Nanobody mutations at a strand edge of a DUF4873 domain-containing protein

An exposed β-strand poses a double chemical problem: its backbone amides and carbonyls need hydrogen-bond partners, while the side chains around it need a surface that fits them. On the DUF4873 domain-containing protein from Nocardiaceae, such a strand lay among small hydrophobic residues, prolines, histidines and acids. All structures here were computer models, and all effects on binding were predicted from them rather than measured.

Target sequence: MTDFTDEHDEPTGYRGPAHVTVGQHPAVIVDVELSGNFEPISGRFVWRGRVRELTHALGGGVDVSAGTELAVATPDGSGVARVSGTDLWGSHMVDGVTRPPFPMRDDLENTDGLL

Starting nanobody: QVQLQESGGGLVQAGGSLRLSCAASGGTSSILAMGWFRQAPGKEREFVAASFWFGGGTYYADSVRGRFTISRDNAKNTVYLEMNSLKPEDTAVYYCAADSRVVHRVDDPGDYDFWGQGTQVTVSS

This is the structural model for those sequences.
């Protein structure tokens, strides 16, 4: 049974405050919920998430529509995501474009406690 | 509560350099960003630079980009502003500010919770 490659351990990710930049607009601090895992069909690490209250933080006159790229920085790193849509409460759903702004294997490469 | 103390202001000739420091003390564990604002006489307080507390991000107002550099020393809870190629237009009281909340812009002084007393920078021609 080859479906067993689904890793049921907790996906790596980040939940908390992040710095988000849209184009040339000033950076904002908002809460994000990001997660990722290996995706068997694509054969790549995939990450996605939700950016809360981005429109409110940016203020009026800044459109953040599907396809817009966001630079996202967390305490653990930085990356770029692309907006895929919004929910009814105005949170932006995003899909990762670059490596994630959170550790994938490198923190786990300091594996002294695993071995 | 967070307390902020600026130092390093003074009088400098145009084209000169100056380094400001801002030390944070008190309940600093929730700080998300620290930055510098300035206010010239008769003007509103304006954004200069900010450093995100984690992730290494820095952000600058267009008027100072390339001339000013913000940096931080997390072990000392201190941010610095290196000001080079100073102009008379840079004359202002410089304020350090700290932010512990989400849902705001790093360049909006209304979004910062904690402020220092300010340090005067005067650039003569």
């Amino acid at each position: 049974m080859t479906d067993f490659t689904d890793e049921h351990d907790e996906p790596t990710g980040y939940r908390g405050p992040a710095h988000v930049t849209v184009g040339q607009h000033p950076a904002v601090i908002v809460d994000v919920e990001l997660s990722g895992n290996f995706e068997p069909i694509s054969g790549r690490f995939v990450w996605r998430g939700r950016v809360r209250e981005l429109t409110h933080a940016l203020g009026g006159g800044v459109d953040v529509s599907a396809g817009t790229e966001l630079a996202v920085a967390t305490p653990d790193g930085s990356g770029v995501a692309r907006v895929s849509g919004t929910d009814l409460w105005g949170s932006h759903m995003v899909d990762g474009v670059t490596r994630p702004p959170f550790p994938m294997r490198d923190d786990l490469e300091n594996t002294d406690g695993l071995l | 509560q967070v307390q902020l103390q600026e130092s390093g202001g003074g009088l400098v000739q145009a084209g000169g350099s100056l380094r400001l420091s801002c030390a944070a003390s008190g309940g600093t564990s929730s700080i998300l960003a620290m930055g510098w604002f300035r206010q010239a006489p008769g003007k509103e307080r304006e954004f200069v630079a900010a450093s995100f507390w984690f992730g290494g991000g820095t952000y600058y107002a267009d008027s100072v980009r390339g001339r000013f550099t913000i940096s931080r020393d997390n072990a000392k809870n201190t941010v610095y502003l290196e000001m080079n190629s100073l102009k008379p237009e840079d004359t202002a009281v410089y304020y350090c500010a700290a932010d512990s909340r989400v849902v705001h812009r790093v360049d909006d002084p209304g979004d910062y919770d904690f402020w220092g007393q300010g340090t005067q920078v005067t650039v003569s021609s």

Numbering is sequential along each chain, not by an antibody scheme. In the starting model, the binder's CDR3 paired with the target strand, Val103 and His104 forming backbone hydrogen bonds to target Ile29, and Val106 to target Ala27. CDR1 and CDR2 added side-chain contacts. Each step mutated the binder and was compared with the parent sequence, the best design up to that point.

Step 1. Mutating tyrosine 59 to phenylalanine in CDR2 had no appreciable predicted effect. The ring, now without its hydroxyl, rested on target Ala27 instead of Pro26, apparently an even exchange of small nonpolar partners. The parent was kept.

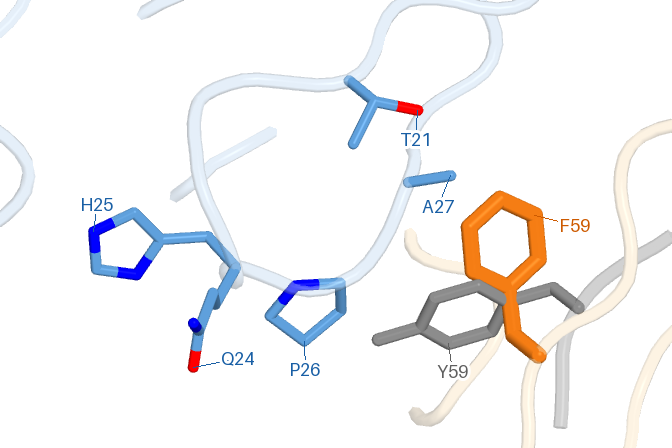
Tyrosine 59 to phenylalanine near target Pro26 and Ala27, with the old side chain gray, the new one orange and target residues blue. Each close-up shows one of several predicted models, with close polar atoms joined by dashes; the discussion ignores those that don't recur across predictions.

Step 2. Valine 103 to tyrosine, in CDR3, scored level with the parent and was not adopted. The backbone bond to target Ile29 and the contact with Glu53 persisted. The larger side chain left target helix residues His56 and Ala57 for Val30, Asp31 and Arg52, hydrogen-bonding to Asp31. Elsewhere, binder Tyr59 gained a hydrogen bond to target His19, and binder Arg105 lost target Ala57. These changes seemed to cancel.

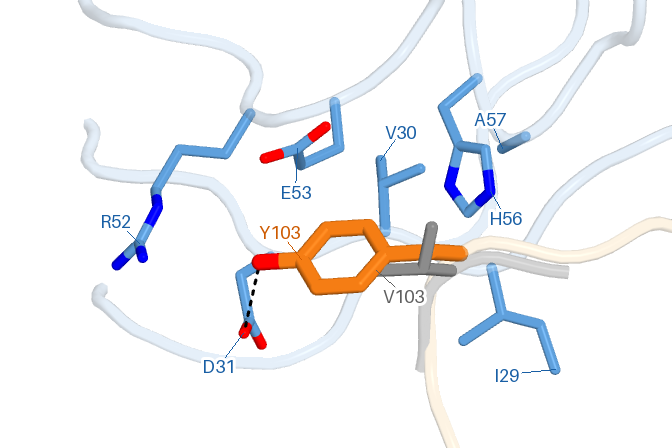
Valine 103 to tyrosine, with target Asp31, Arg52, Glu53, His56 and Ala57.

Step 3. Phenylalanine 52 to leucine in CDR2, with arginine 101 to tryptophan and aspartate 107 to valine in CDR3, gave a predicted loss. In the parent, Phe52 covered target His19, Ala27 and Ile29, Arg101 grazed Ile29, and Asp107 lay against Pro26. The variant could not be placed reliably, leaving the cause unresolved, and was discarded.

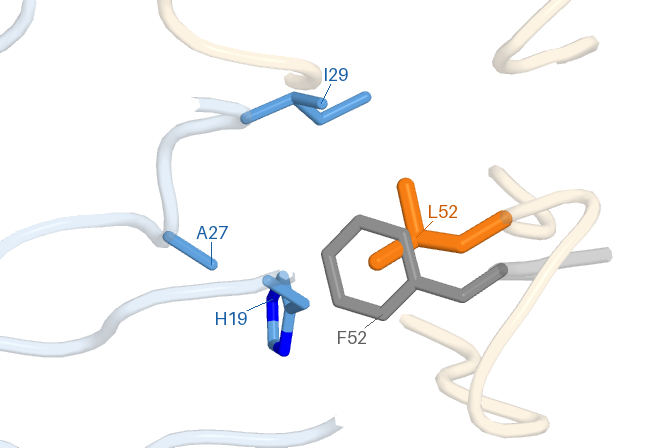
Phenylalanine 52 to leucine, with target His19, Ala27 and Ile29.

Step 4. Histidine 104 to valine, in CDR3, was computed to be favorable and became the parent. Both residues bonded to the backbone of target Ile29 and packed against it, while binder Arg105 lost target Ala57, so the contacts did not explain the gain. Valine's β-branched side chain prefers extended conformations and may have suited both the strand pairing and the aliphatic neighbor.

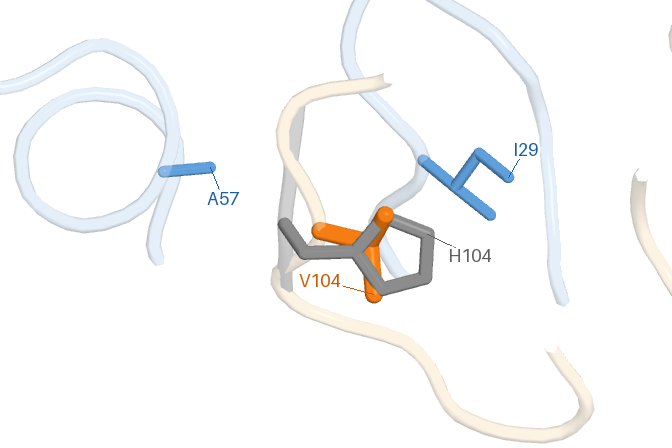
Histidine 104 to valine, with target Ile29 and Ala57.

Step 5. The predicted effect of arginine 105 to serine, in CDR3, was strongly negative. Arginine had lain along target Pro26 and Val28 and hydrogen-bonded to the backbone of Leu58. The variant had no dependable binding mode, plausibly because serine is too short to provide that packing and polar reach. Arg105 stayed.

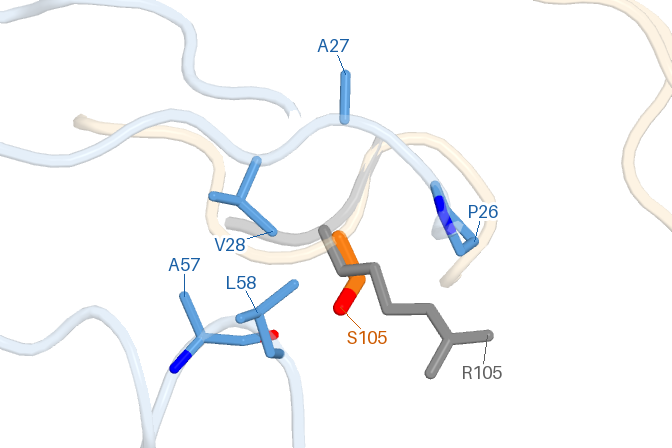
Arginine 105 to serine, overlaid on the parent's pose, with target Pro26, Val28 and Leu58.

Step 6. Phenylalanine 52 to tryptophan and glycine 57 to lysine in CDR2, plus valine 103 to alanine in CDR3, scored far below the parent. The mutations replaced the ring over target His19, Ala27 and Ile29, enlarged a residue that had only brushed His19, and shortened the side chain facing Glu53, His56 and Ala57. With no trustworthy pose, none could be singled out, and the set was dropped.

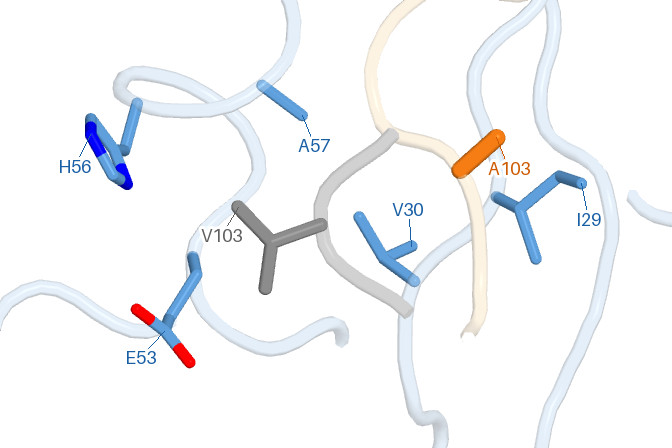
Valine 103 to alanine, overlaid on the parent's pose, with target Glu53, His56 and Ala57.

Step 7. Aspartate 99 to asparagine, in CDR3, produced a predicted gain and was carried forward. Either residue made only marginal contact with target Ile29, although binder Arg105 now packed against target Leu58. Removing a negative charge near an acidic target may have helped, as might a subtle change in loop shape.

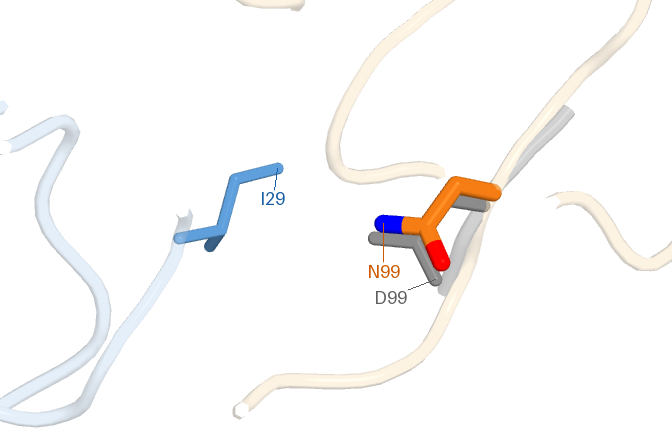
Aspartate 99 to asparagine, with target Ile29.

Step 8. Phenylalanine 52 to arginine and tyrosine 59 to histidine in CDR2, with valine 103 to phenylalanine in CDR3, were computed to be highly unfavorable. In this parent both CDR2 rings touched target His19, with Tyr59 also hydrogen-bonding to it and contacting Ala27, while Val103 faced the target helix. The variant's placement was too uncertain to interpret, and the parent stood.

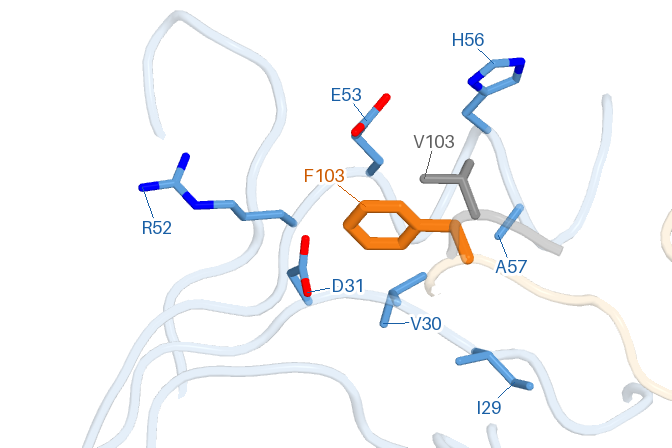
Valine 103 to phenylalanine, overlaid on the parent's pose, with target Val30, Glu53, His56 and Ala57.

Step 9. Valine 103 to phenylalanine alone gave a large predicted loss and was rejected. The ring kept target Glu53 and the backbone bond to Ile29, but exchanged His56 and Ala57 for Val30, and binder Arg105 lost target Leu58. Tyrosine had shifted similarly without penalty, though in an earlier parent. Its hydrogen bond to target Asp31 may have offset a poor fit, which phenylalanine could not do.

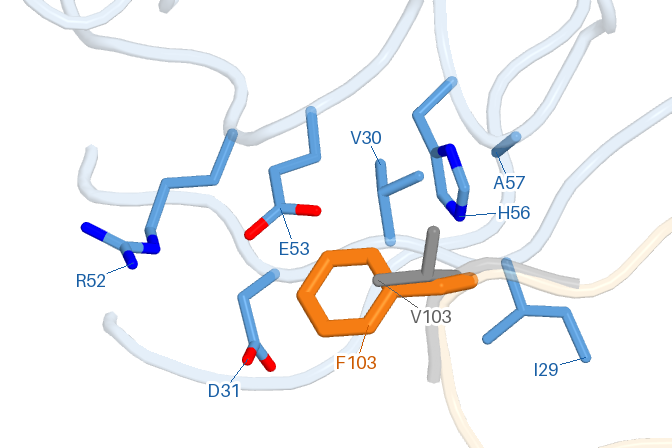
Valine 103 to phenylalanine, with target Val30, Asp31, Glu53, His56 and Ala57.

Step 10. Phenylalanine 52 to alanine and tyrosine 59 to glycine in CDR2, with arginine 101 to tyrosine in CDR3, scored below the parent, which was retained. Ala52 still reached target His19, but Gly59 gave up tyrosine's hydrogen bond to His19 and its packing on His19 and Ala27. Position 101 remained peripheral, and binder Arg105 lost target Pro26. Stripping the CDR2 rings was a plausible cause, but was not tested separately.

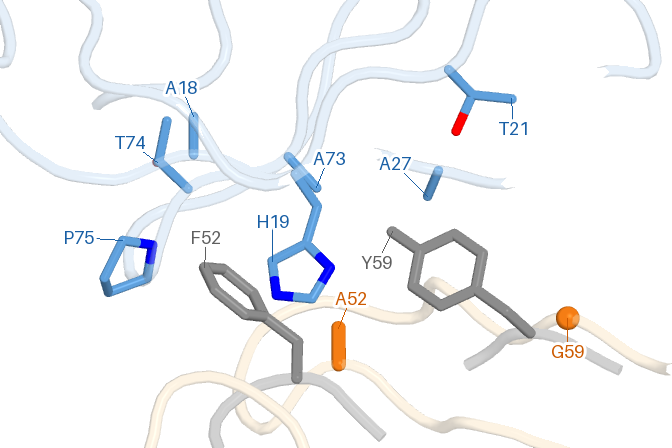
Phenylalanine 52 to alanine and tyrosine 59 to glycine, with target His19 and Ala27.

Step 11. For glycine 57 to lysine alone, the predicted effect was negative, and glycine was kept. Neither CDR2 residue touched the target consistently, so contacts offered no explanation. The loop may have lost useful flexibility with nothing gained in return.

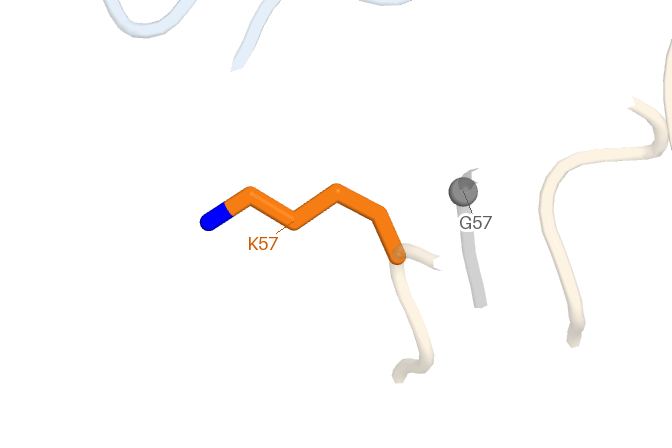
Glycine 57 to lysine, with no target residue near enough to draw.

Step 12. Aspartate 107 to valine alone was computed to be unfavorable and was set aside. Valine lay against target Pro26 as aspartate had, but binder Arg105 lost that proline. Aspartate may have helped position this end of CDR3, a role that added hydrophobicity would not replace.

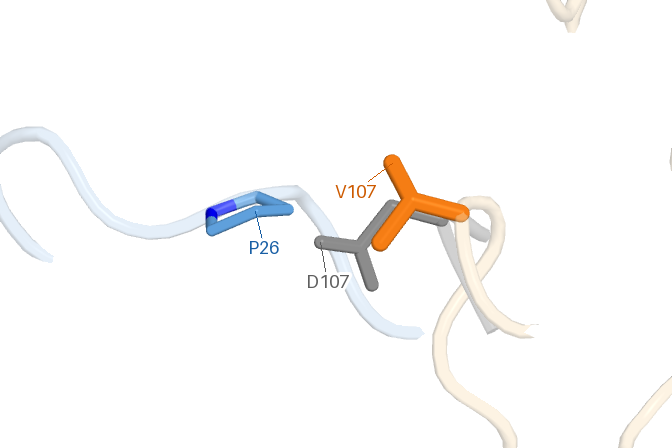
Aspartate 107 to valine, with target Pro26.

Step 13. Alanine 33 to serine in CDR1, with phenylalanine 52 to tryptophan and glycine 57 to lysine in CDR2, scored above the parent and replaced it. Position 33 still only skimmed target Ile29. Whereas Phe52 had touched just His19, Trp52 spread over target Ala18, His19, Ile29, Ala73 and Thr74 and hydrogen-bonded to the Thr74 backbone, as an indole NH can and a phenyl ring cannot. Lys57 now reached target His19 and Ala73. Since lysine alone had been unfavorable, and both CDR2 mutations had appeared in step 6, their value evidently depended on context.

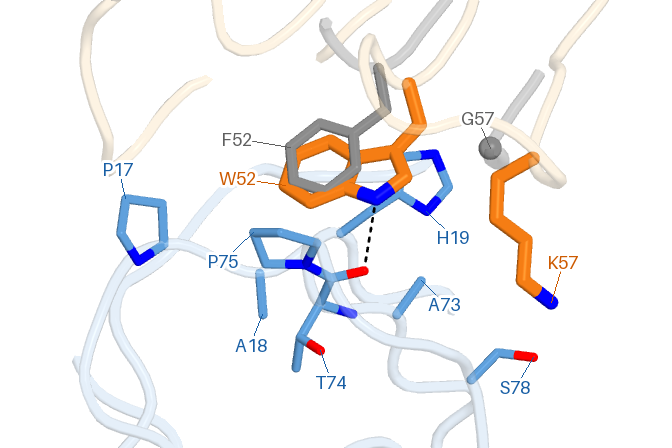
Phenylalanine 52 to tryptophan and glycine 57 to lysine, with target Ala18, His19, Ala73 and Thr74.

Step 14. Lysine 57 to isoleucine in CDR2, with valine 102 to threonine and valine 103 to alanine in CDR3, left predicted binding essentially unchanged. Ile57 held target His19 but lost Ala73, and Ala103 kept its backbone bond and Glu53 but lost His56 and Ala57. Thr102, shaped like valine, preserved packing on target Pro17, Ile29, Val30 and Asp31 and added a hydrogen bond to Asp31. Binder Trp52 gained target Pro17. These additions may have balanced the losses, and the parent was kept.

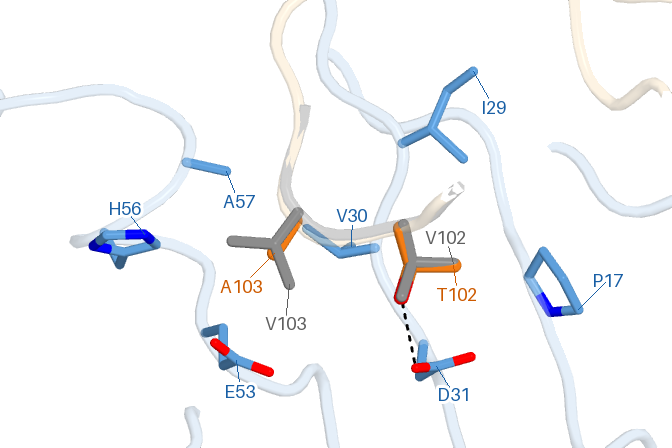
Valine 102 to threonine and valine 103 to alanine, with target Pro17, Asp31, Glu53, His56 and Ala57.

Step 15. Aspartate 111 to serine, in CDR3, was computed to be neutral and was not retained. Neither residue had lasting contact with the target. Taken with step 7, this suggested that the benefit of removing negative charge depended on position.

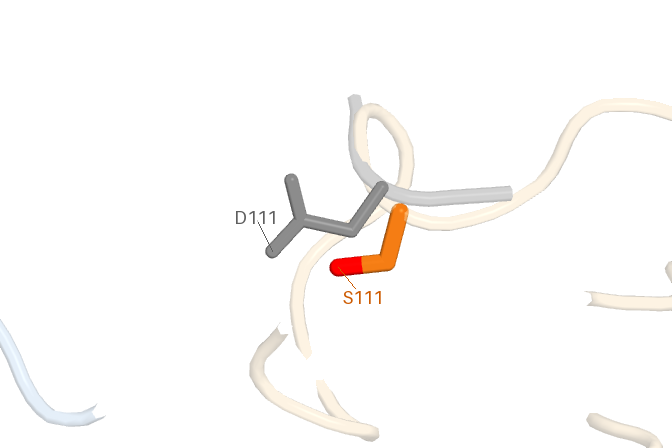
Aspartate 111 to serine, with no target residue near enough to draw.

Step 16. Lysine 57 to arginine in CDR2, with valine 104 to glutamine and arginine 105 to tryptophan in CDR3, brought a large predicted loss. The original residues had contacted target His19 and Ala73, Ile29, and Pro26, respectively. No credible pose emerged, and the parent remained. Disruption of the paired CDR3 strand would fit steps 4 and 5, but could not be isolated.

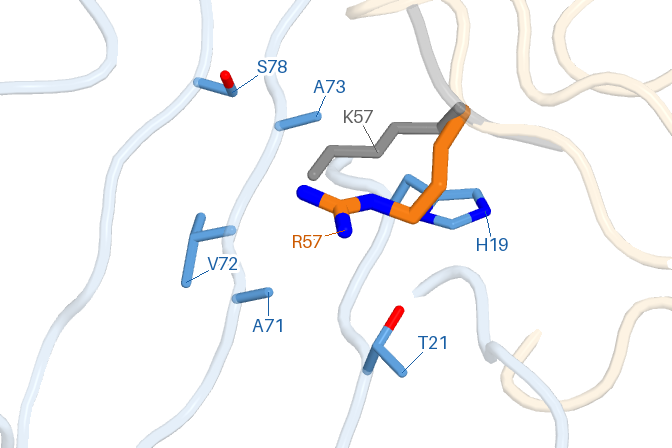
Lysine 57 to arginine, overlaid on the parent's pose, with target His19, Ala71 and Ala73.

The best design overall came from step 13. It carried Ser33, Trp52, Lys57, Asn99 and Val104, had a confidently modelled interface, and was predicted to bind far better than the starting nanobody.

Final nanobody: QVQLQESGGGLVQAGGSLRLSCAASGGTSSILSMGWFRQAPGKEREFVAASWWFGGKTYYADSVRGRFTISRDNAKNTVYLEMNSLKPEDTAVYYCAANSRVVVRVDDPGDYDFWGQGTQVTVSS

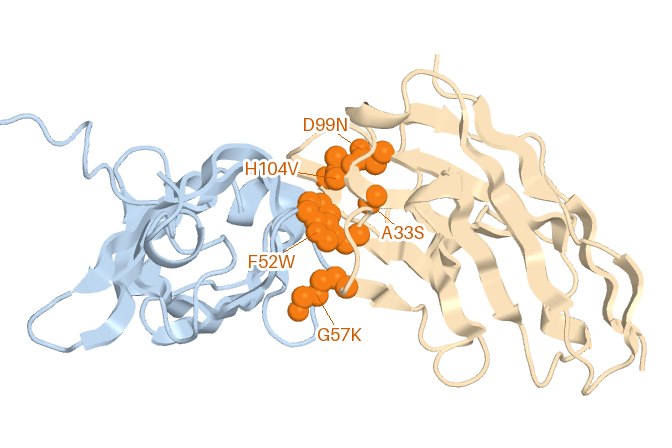
The final complex, with the target pale blue, the binder pale orange and side chains that differ from the start as orange spheres.

The predictions favored a binder whose CDR3 paired with the target backbone at Ala27 and Ile29 through positions 103, 104 and 106. Compact β-branched side chains suited this stretch, with valine preferred to histidine at 104, and Val102 and Leu32 covering target Pro17 and Ile29. Beside target Pro26, the models favored the long Arg105 and the polar Asp107, and at the margin, neutral asparagine at 99. In CDR2 they favored aromatic cover, with Phe54 on target Pro75, tyrosine or phenylalanine at 59, and Trp52 over the His19–Thr74 patch, accompanied by Lys57 and CDR1 Ser33. They argued against serine at 105, phenylalanine at 103, valine at 107, lysine at 57 on its own, and combinations that removed the aromatic ring at 52.